A tyrosine on a strand of the target, a PH domain-containing protein from Euteleostomi, sits at the heart of this binding site, with helices nearby offering further hydrophobic surface. Facing it is a 94-residue minibinder, whose variants we compare one at a time with the running best. Every structure and binding effect here is computed, and none is measured.

Target sequence: FLCADSQNHVWTDVTRHNSGLPPLAIKSPECLGLLHQLERSRDVWAQYYCILKDGCLYLYASIRSTQALGGLYLQGYTVSEQVLSFKQAVIELSPPSEEFQTFYFCAENETENKRWITALKTSIQKWLPLHQAIEDFMNRPLEETKM

Starting binder: QPSRQDLPGAPSREENLRIVETSILYLENTSVKDEESRELLRLFRSAKRQLEALAEVEKQDPEEFARRMFVLHVEILHIMKDFLQFVKDVEAAQ

The two are predicted to dock like this:
Amino acid sequence: FLCADSQNHVWTDVTRHNSGLPPLAIKSPECLGLLHQLERSRDVWAQYYCILKDGCLYLYASIRSTQALGGLYLQGYTVSEQVLSFKQAVIELSPPSEEFQTFYFCAENETENKRWITALKTSIQKWLPLHQAIEDFMNRPLEETKM
Amino acid sequence: QPSRQDLPGAPSREENLRIVETSILYLENTSVKDEESRELLRLFRSAKRQLEALAEVEKQDPEEFARRMFVLHVEILHIMKDFLQFVKDVEAAQ
């Protein structure tokens, strides 16, 4: 049985290129739009065009960017809403342990904040089975005892 | 600007290498050698080479290292999704 000519390997397109793609080239994003990130050490907000896909939040300088500036790996994060003293509702991403950073974002309005919170929670929950399956595979007995 | 700290919780280069190497070993030792097996092996070997090349980047440019590790880790997760389905199918057929 020979390899099919579908050399446009789905895995290569999806896996390899998400952060290397322009924002609008990412297929079936779970959520997208402008978010402002709070720089905790400087109390300054920085704007990013953000795309949520597969438990990762990709940050772009603008919708016209050719690739992401970076991303956040959200496994283990808890998503909640906070209200700051100036009445700004913000999205809080709380890390699984103290060695990791807490992130704060806000969308353009309350409706968008809630939309982002729901999408973030859903995306994280969707990928939990894969992470468990990887852990289970890596923890398998080498041989005999598994059989 | 996103930096090295924008990769909280992501497995290290060494942990990713362990995942990739264990998966390659499975594919090399299974009797199932179909098109999917060969493509998965190609993808994992490519990921392994990229992980190895990043060892030198870590000291020289930690921000670039973090960015490249994030991309590569996400790619490895997607390969793992398909790989684990392959493992499930192979073992169910035995």

Problem: Binder Glu35, in helix 2, has no lasting contact with the target. Does p.Glu35Val improve predicted binding?

Solution: No, it's roughly neutral, and the start remains the running best. The pose shifts, but valine finds no steady partner either, which probably explains the indifference.

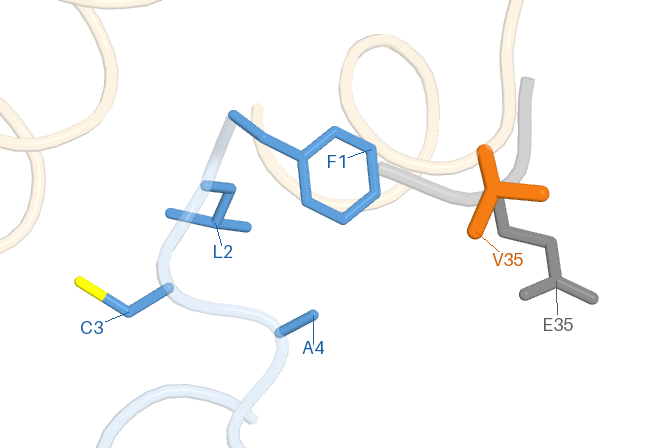
Binder p.Glu35Val, with the old side chain gray, the new one orange and target Phe1, Leu2, Cys3 and Ala4 blue. Here and below, any dashes link polar atoms that lie close in one sampled model; the text counts only contacts that most of the models share.

Problem: In binder helix 3, His73 rests on the target's central tyrosine, Tyr73, and Leu84 on target Ala133, Ile134 and Phe137. How do p.His73Arg and p.Leu84Met alter the interaction?

Solution: The predicted interaction is greatly diminished, with no reliable placement for the binder. Longer, more flexible side chains may fit these spots poorly, though either could be responsible.

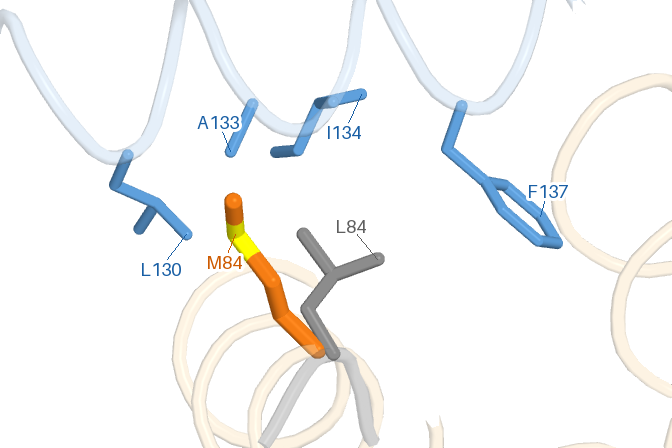
Binder p.Leu84Met with target Leu130, Ala133, Ile134 and Phe137.

Problem: Binder Glu75, in helix 3, lies against target Arg16. Would the p.Glu75Tyr variant lose grip?

Solution: No, its modelled grip stays about the same, so glutamate remains. In a shifted pose, the tyrosine meets target Trp11, Thr12 and Asp13 and hydrogen-bonds to the Trp11 backbone. Those gains may only offset losing a negative charge beside arginine.

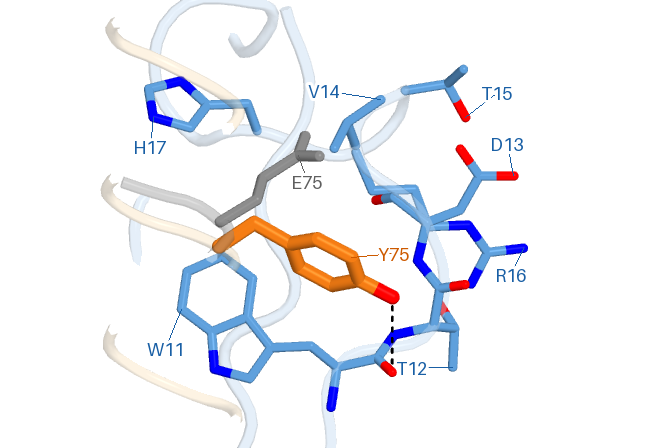
Binder p.Glu75Tyr with target Trp11 through His17.

Problem: In the binder's opening loop, Asp6 has no steady partner, while Pro8 touches target Tyr77, Phe100 and Phe103. Is a variant with p.Asp6Tyr and p.Pro8Ala a stronger binder than the running best, or a weaker one?

Solution: A stronger binder by prediction, and the new running best. Binder Tyr6 reaches target Gln101 and Phe103, while Ala8 keeps target Tyr77 and Phe103. The pose shifts, bringing helix 3 against target Val14 and His17. A ring plausibly suits this aromatic patch better than a carboxylate, but neither substitution is tested alone.

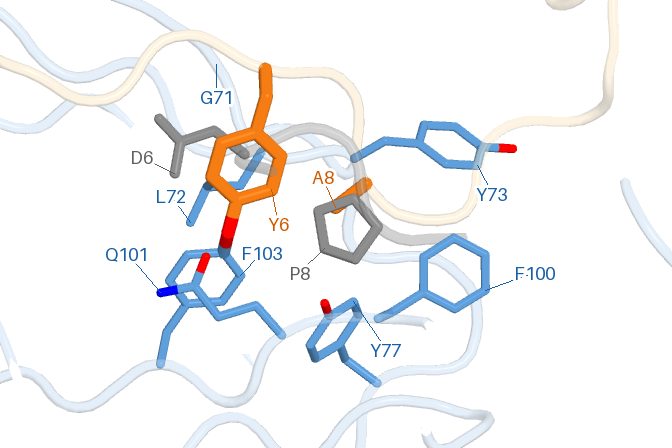
Binder p.Asp6Tyr and p.Pro8Ala with target Tyr77, Phe100, Gln101 and Phe103.

Problem: Binder Phe70, in helix 3, nestles against target strand residues Cys56, Tyr58, Gly71, Leu72 and Tyr73. Binder Glu75 now just grazes target His9, Val10 and His17. Do p.Phe70Ala and p.Glu75Tyr improve binding?

Solution: No, predicted binding is far worse, and no convincing pose emerges. Since p.Glu75Tyr is neutral in the starting design, suspicion falls on removing the phenyl ring that covers the strands.

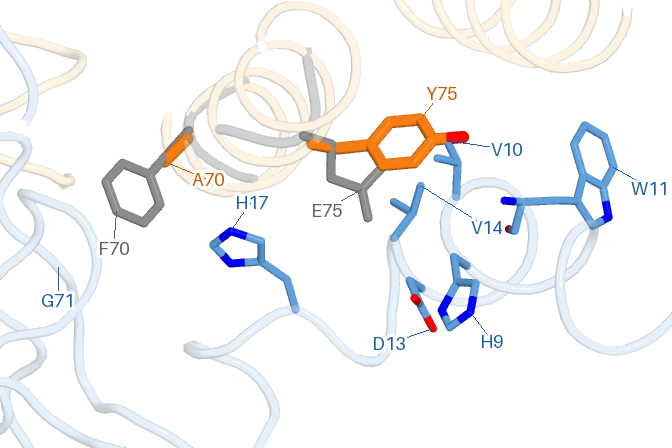
Binder p.Phe70Ala and p.Glu75Tyr with target His9, Val10, Trp11, His17 and Gly71.

Problem: Binder Thr22, in helix 1, contacts target Phe137 and Met138. What does p.Thr22Phe do to the interaction?

Solution: It leaves the computed interaction essentially unaltered and is not kept. The ring adds target Arg140 and Leu142 to those partners, but binder Val71 loses target Val14, so gains and losses may cancel.

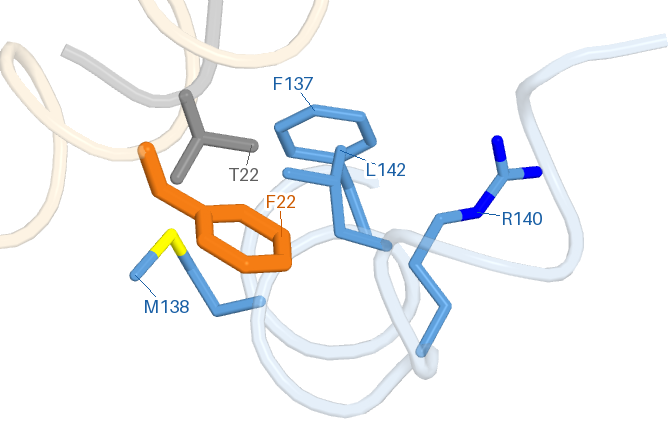
Binder p.Thr22Phe with target Phe137, Met138, Arg140 and Leu142.

Problem: Binder Pro2, in the opening loop, brushes target Arg42 and Tyr48, while binder Phe83, in helix 3, leans on target Phe137. Would p.Pro2Ala with p.Phe83Met cost the binder grip?

Solution: Yes, its grip is expected to loosen sharply, and its position becomes uncertain. Losing the pairing of aromatic rings is one possible cause, and losing proline's stiffness is another.

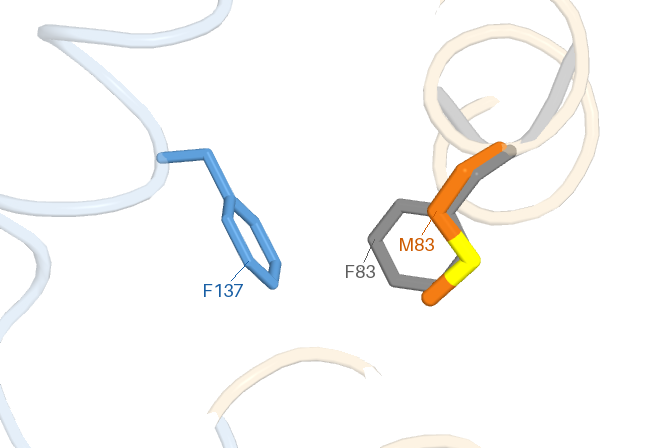
Binder p.Phe83Met with target Phe137.

Problem: Gln1, at the binder's tip, skims target Glu39 and Arg42, and binder Phe70 covers the target's strands. Do p.Gln1Phe and p.Phe70Gln make a stronger binder or a weaker one?

Solution: A far weaker one, as modelled, in a different pose. Binder Phe1 holds nothing steadily, and Gln70 leaves the strands for target Glu143. A polar amide is probably a poor replacement for a ring on that hydrophobic surface.

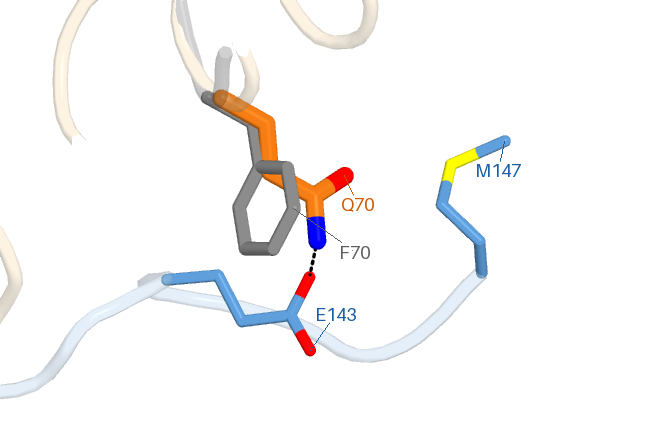
Binder p.Phe70Gln with target Glu143 and Met147.

Problem: Binder Thr22 sits on target Phe137 and Met138, and binder Ser46, in helix 2, only just reaches target Trp11. Do p.Thr22Ile and p.Ser46Trp improve binding?

Solution: No, they make predicted binding worse. The binder docks differently, with its Ile22 on target Tyr73 and Trp127 and its Trp46 lacking a steady partner. Position 22 tolerates phenylalanine, so tryptophan's bulk may be the trouble, though isoleucine is not cleared.

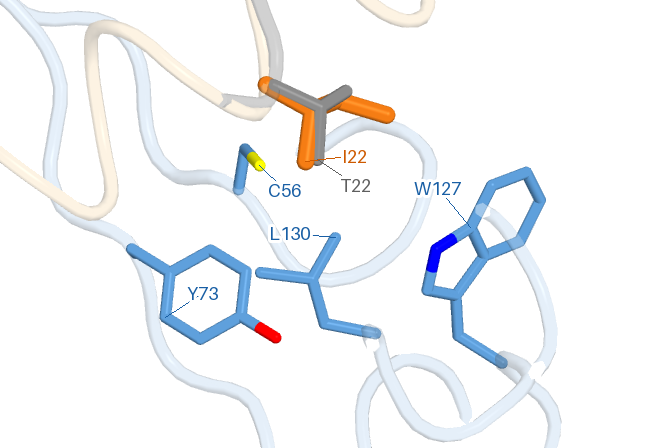
Binder p.Thr22Ile with target Cys56, Tyr73, Trp127 and Leu130.

Problem: At the binder's ends, Pro2 lightly touches target Arg42 and Tyr48, and Gln94 grazes target Met147. How do p.Pro2Asp and p.Gln94Met change the interaction?

Solution: The modelled interaction is greatly diminished. Binder Asp2 has no lasting contact, and Met94 merely brushes target Ser97. As the pose shifts, binder Tyr6 and Val71 lose target Phe103 and Val14, respectively. The local contacts don't explain so large a drop.

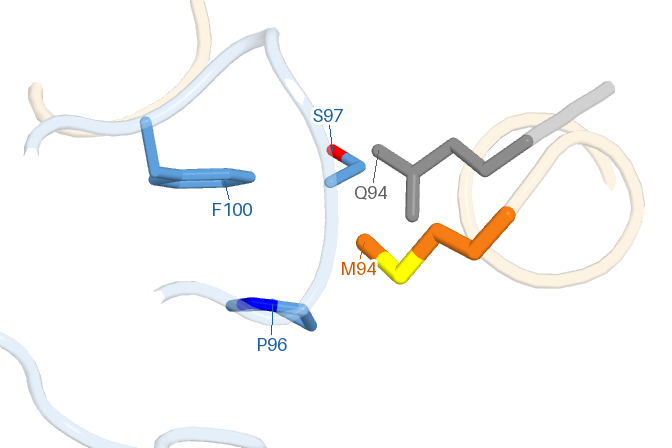
Binder p.Gln94Met with target Pro96, Ser97 and Phe100.

Problem: Along binder helix 3, Phe70 lies on the target's strands and Met80 on target Ile134. Would a variant with p.Phe70Lys and p.Met80Val lose grip?

Solution: Yes, its predicted grip loosens severely, leaving no dependable pose. Burying lysine's charge is likely costly, and valine may be too short. Alanine, glutamine and lysine at position 70 all accompany large losses, although always alongside another substitution.

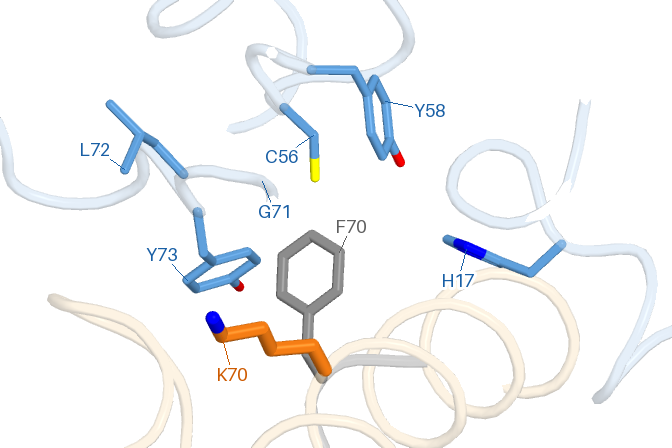
Binder p.Phe70Lys with target Cys56, Tyr58, Gly71, Leu72 and Tyr73.

Problem: Binder Tyr6 touches target Gln101 and Phe103, and binder Leu77, in helix 3, sits among target Tyr73, Leu130 and His131. Which better describes p.Tyr6Ala with p.Leu77Gln: stronger or weaker?

Solution: Much weaker, the prediction says, with no trustworthy arrangement of the complex. One substitution removes a ring and the other makes a hydrophobic contact polar, so both could contribute.

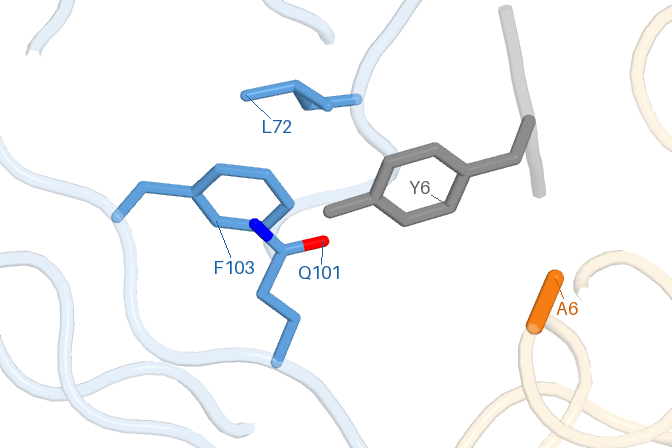
Binder p.Tyr6Ala with target Leu72, Gln101 and Phe103.

Problem: Binder Arg49, in helix 2, makes no consistent contact with the target. Does p.Arg49Tyr improve binding?

Solution: No, computed binding is far worse, and the binder cannot be placed with confidence. Contacts offer no explanation, though an effect on the binder's own fold or charge is possible.

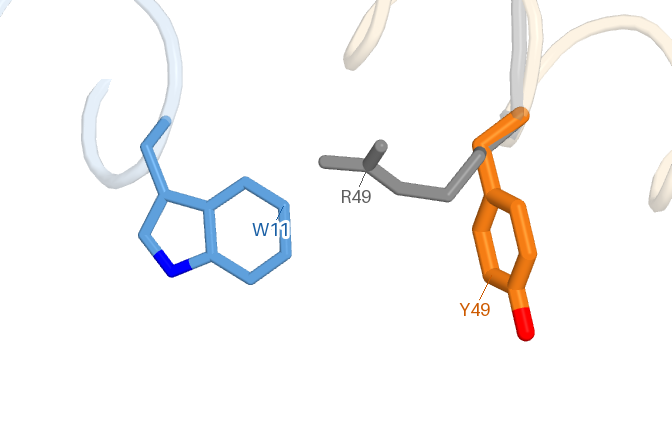
Binder p.Arg49Tyr with target Trp11.

Problem: Binder Gln5, in the opening loop, lies on target Leu69 and Gly70 and hydrogen-bonds to the Leu69 backbone. How does p.Gln5Trp alter the interaction?

Solution: The predicted interaction is enhanced, making this the running best. Tryptophan spreads over target Ser19, Tyr58, Ala68, Gly70 and Gly71, where the glycines probably leave room for a flat ring. In the shifted pose, binder Arg4 and Tyr6 form backbone hydrogen bonds with target Gly71 and Tyr73, much like a neighbouring strand. Helix 3 gains target Trp127 while easing off target His17.

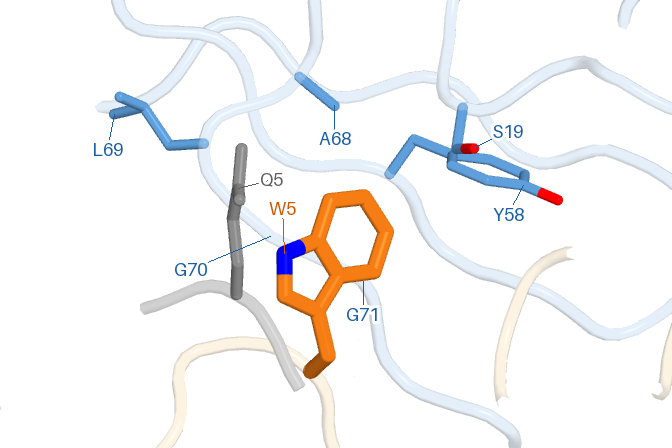
Binder p.Gln5Trp with target Ser19, Tyr58 and Ala68 through Gly71.

Problem: Binder Leu77 contacts target Tyr73, Leu130 and His131, and binder Leu84 contacts target Ala133, Ile134 and Phe137. Would p.Leu77Pro with p.Leu84Ile loosen the grip?

Solution: Yes, the modelled grip loosens. Proline only skims the target helix, isoleucine misses target Phe137, and the shifted binder loses its His73 hydrogen bond to target Tyr73. Proline disrupts helices and isoleucine branches close to the backbone, so either may disturb the fit.

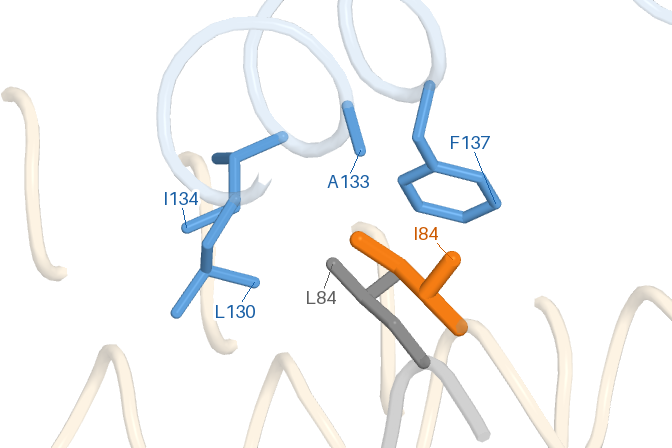
Binder p.Leu84Ile with target Leu130, Ala133, Ile134 and Phe137.

Problem: Binder Tyr6 pairs its backbone with target Gly71 and Tyr73, touches target Leu72, Gln101 and Phe103, and hydrogen-bonds to the Gln101 backbone. Binder Val71, in helix 3, scarcely reaches target His17 and Ser19. Do p.Tyr6Ile and p.Val71Phe give a stronger binder or a weaker one?

Solution: A stronger predicted binder, and both are kept. Isoleucine preserves the backbone pairing and contacts with target Leu72 and Phe103, while phenylalanine reaches target Trp11, Val14 and Leu21. The pose shifts, adding hydrogen bonds from binder Ser46 and Arg67 to target Arg16 and Asn18. Covering the extra hydrophobic patch plausibly helps, though the credit cannot be divided.

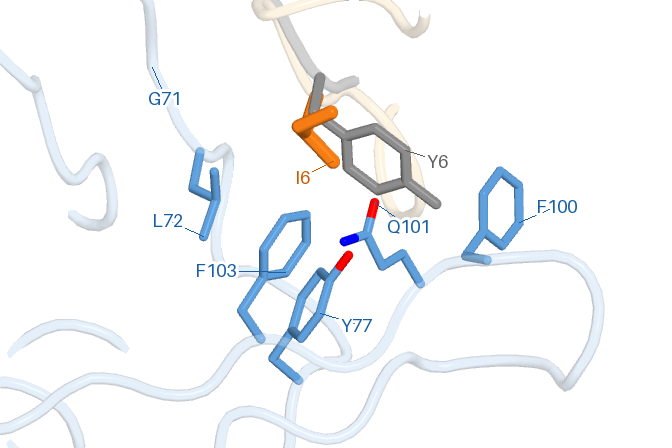
Binder p.Tyr6Ile with target Gly71, Leu72, Gln101 and Phe103.

This variant is the overall best, predicted to bind far better than the start. It carries p.Gln5Trp, p.Asp6Ile (by way of tyrosine), p.Pro8Ala and p.Val71Phe.

Final binder: QPSRWILAGAPSREENLRIVETSILYLENTSVKDEESRELLRLFRSAKRQLEALAEVEKQDPEEFARRMFFLHVEILHIMKDFLQFVKDVEAAQ

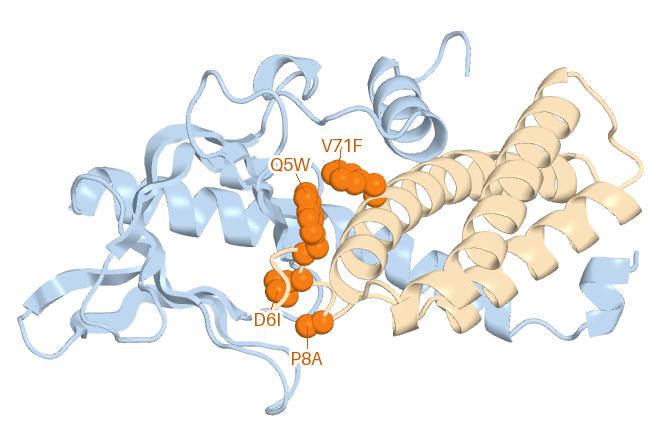
The final complex, with the target pale blue, the binder pale orange and side chains that differ from the start as orange spheres.

So what does this target want? The predictions favor a binder loop that pairs with the target strand at Gly71 and Tyr73, with tryptophan at binder position 5 and a sizeable hydrophobic or aromatic residue at 6. On binder helix 3, they favor aromatic rings at 70, 71 and 83, histidine at 73, and hydrophobic side chains at 77, 80 and 84, though this evidence comes from paired substitutions. Around that core, binder Glu75 and Glu91 form modelled salt bridges with target Arg16 and Arg140.

The predictions argue against small, polar or charged residues at binder position 70, and against glutamine or proline at 77. They also favor keeping binder Pro2 and Arg49, since a residue that hardly touches the target is not necessarily free to change.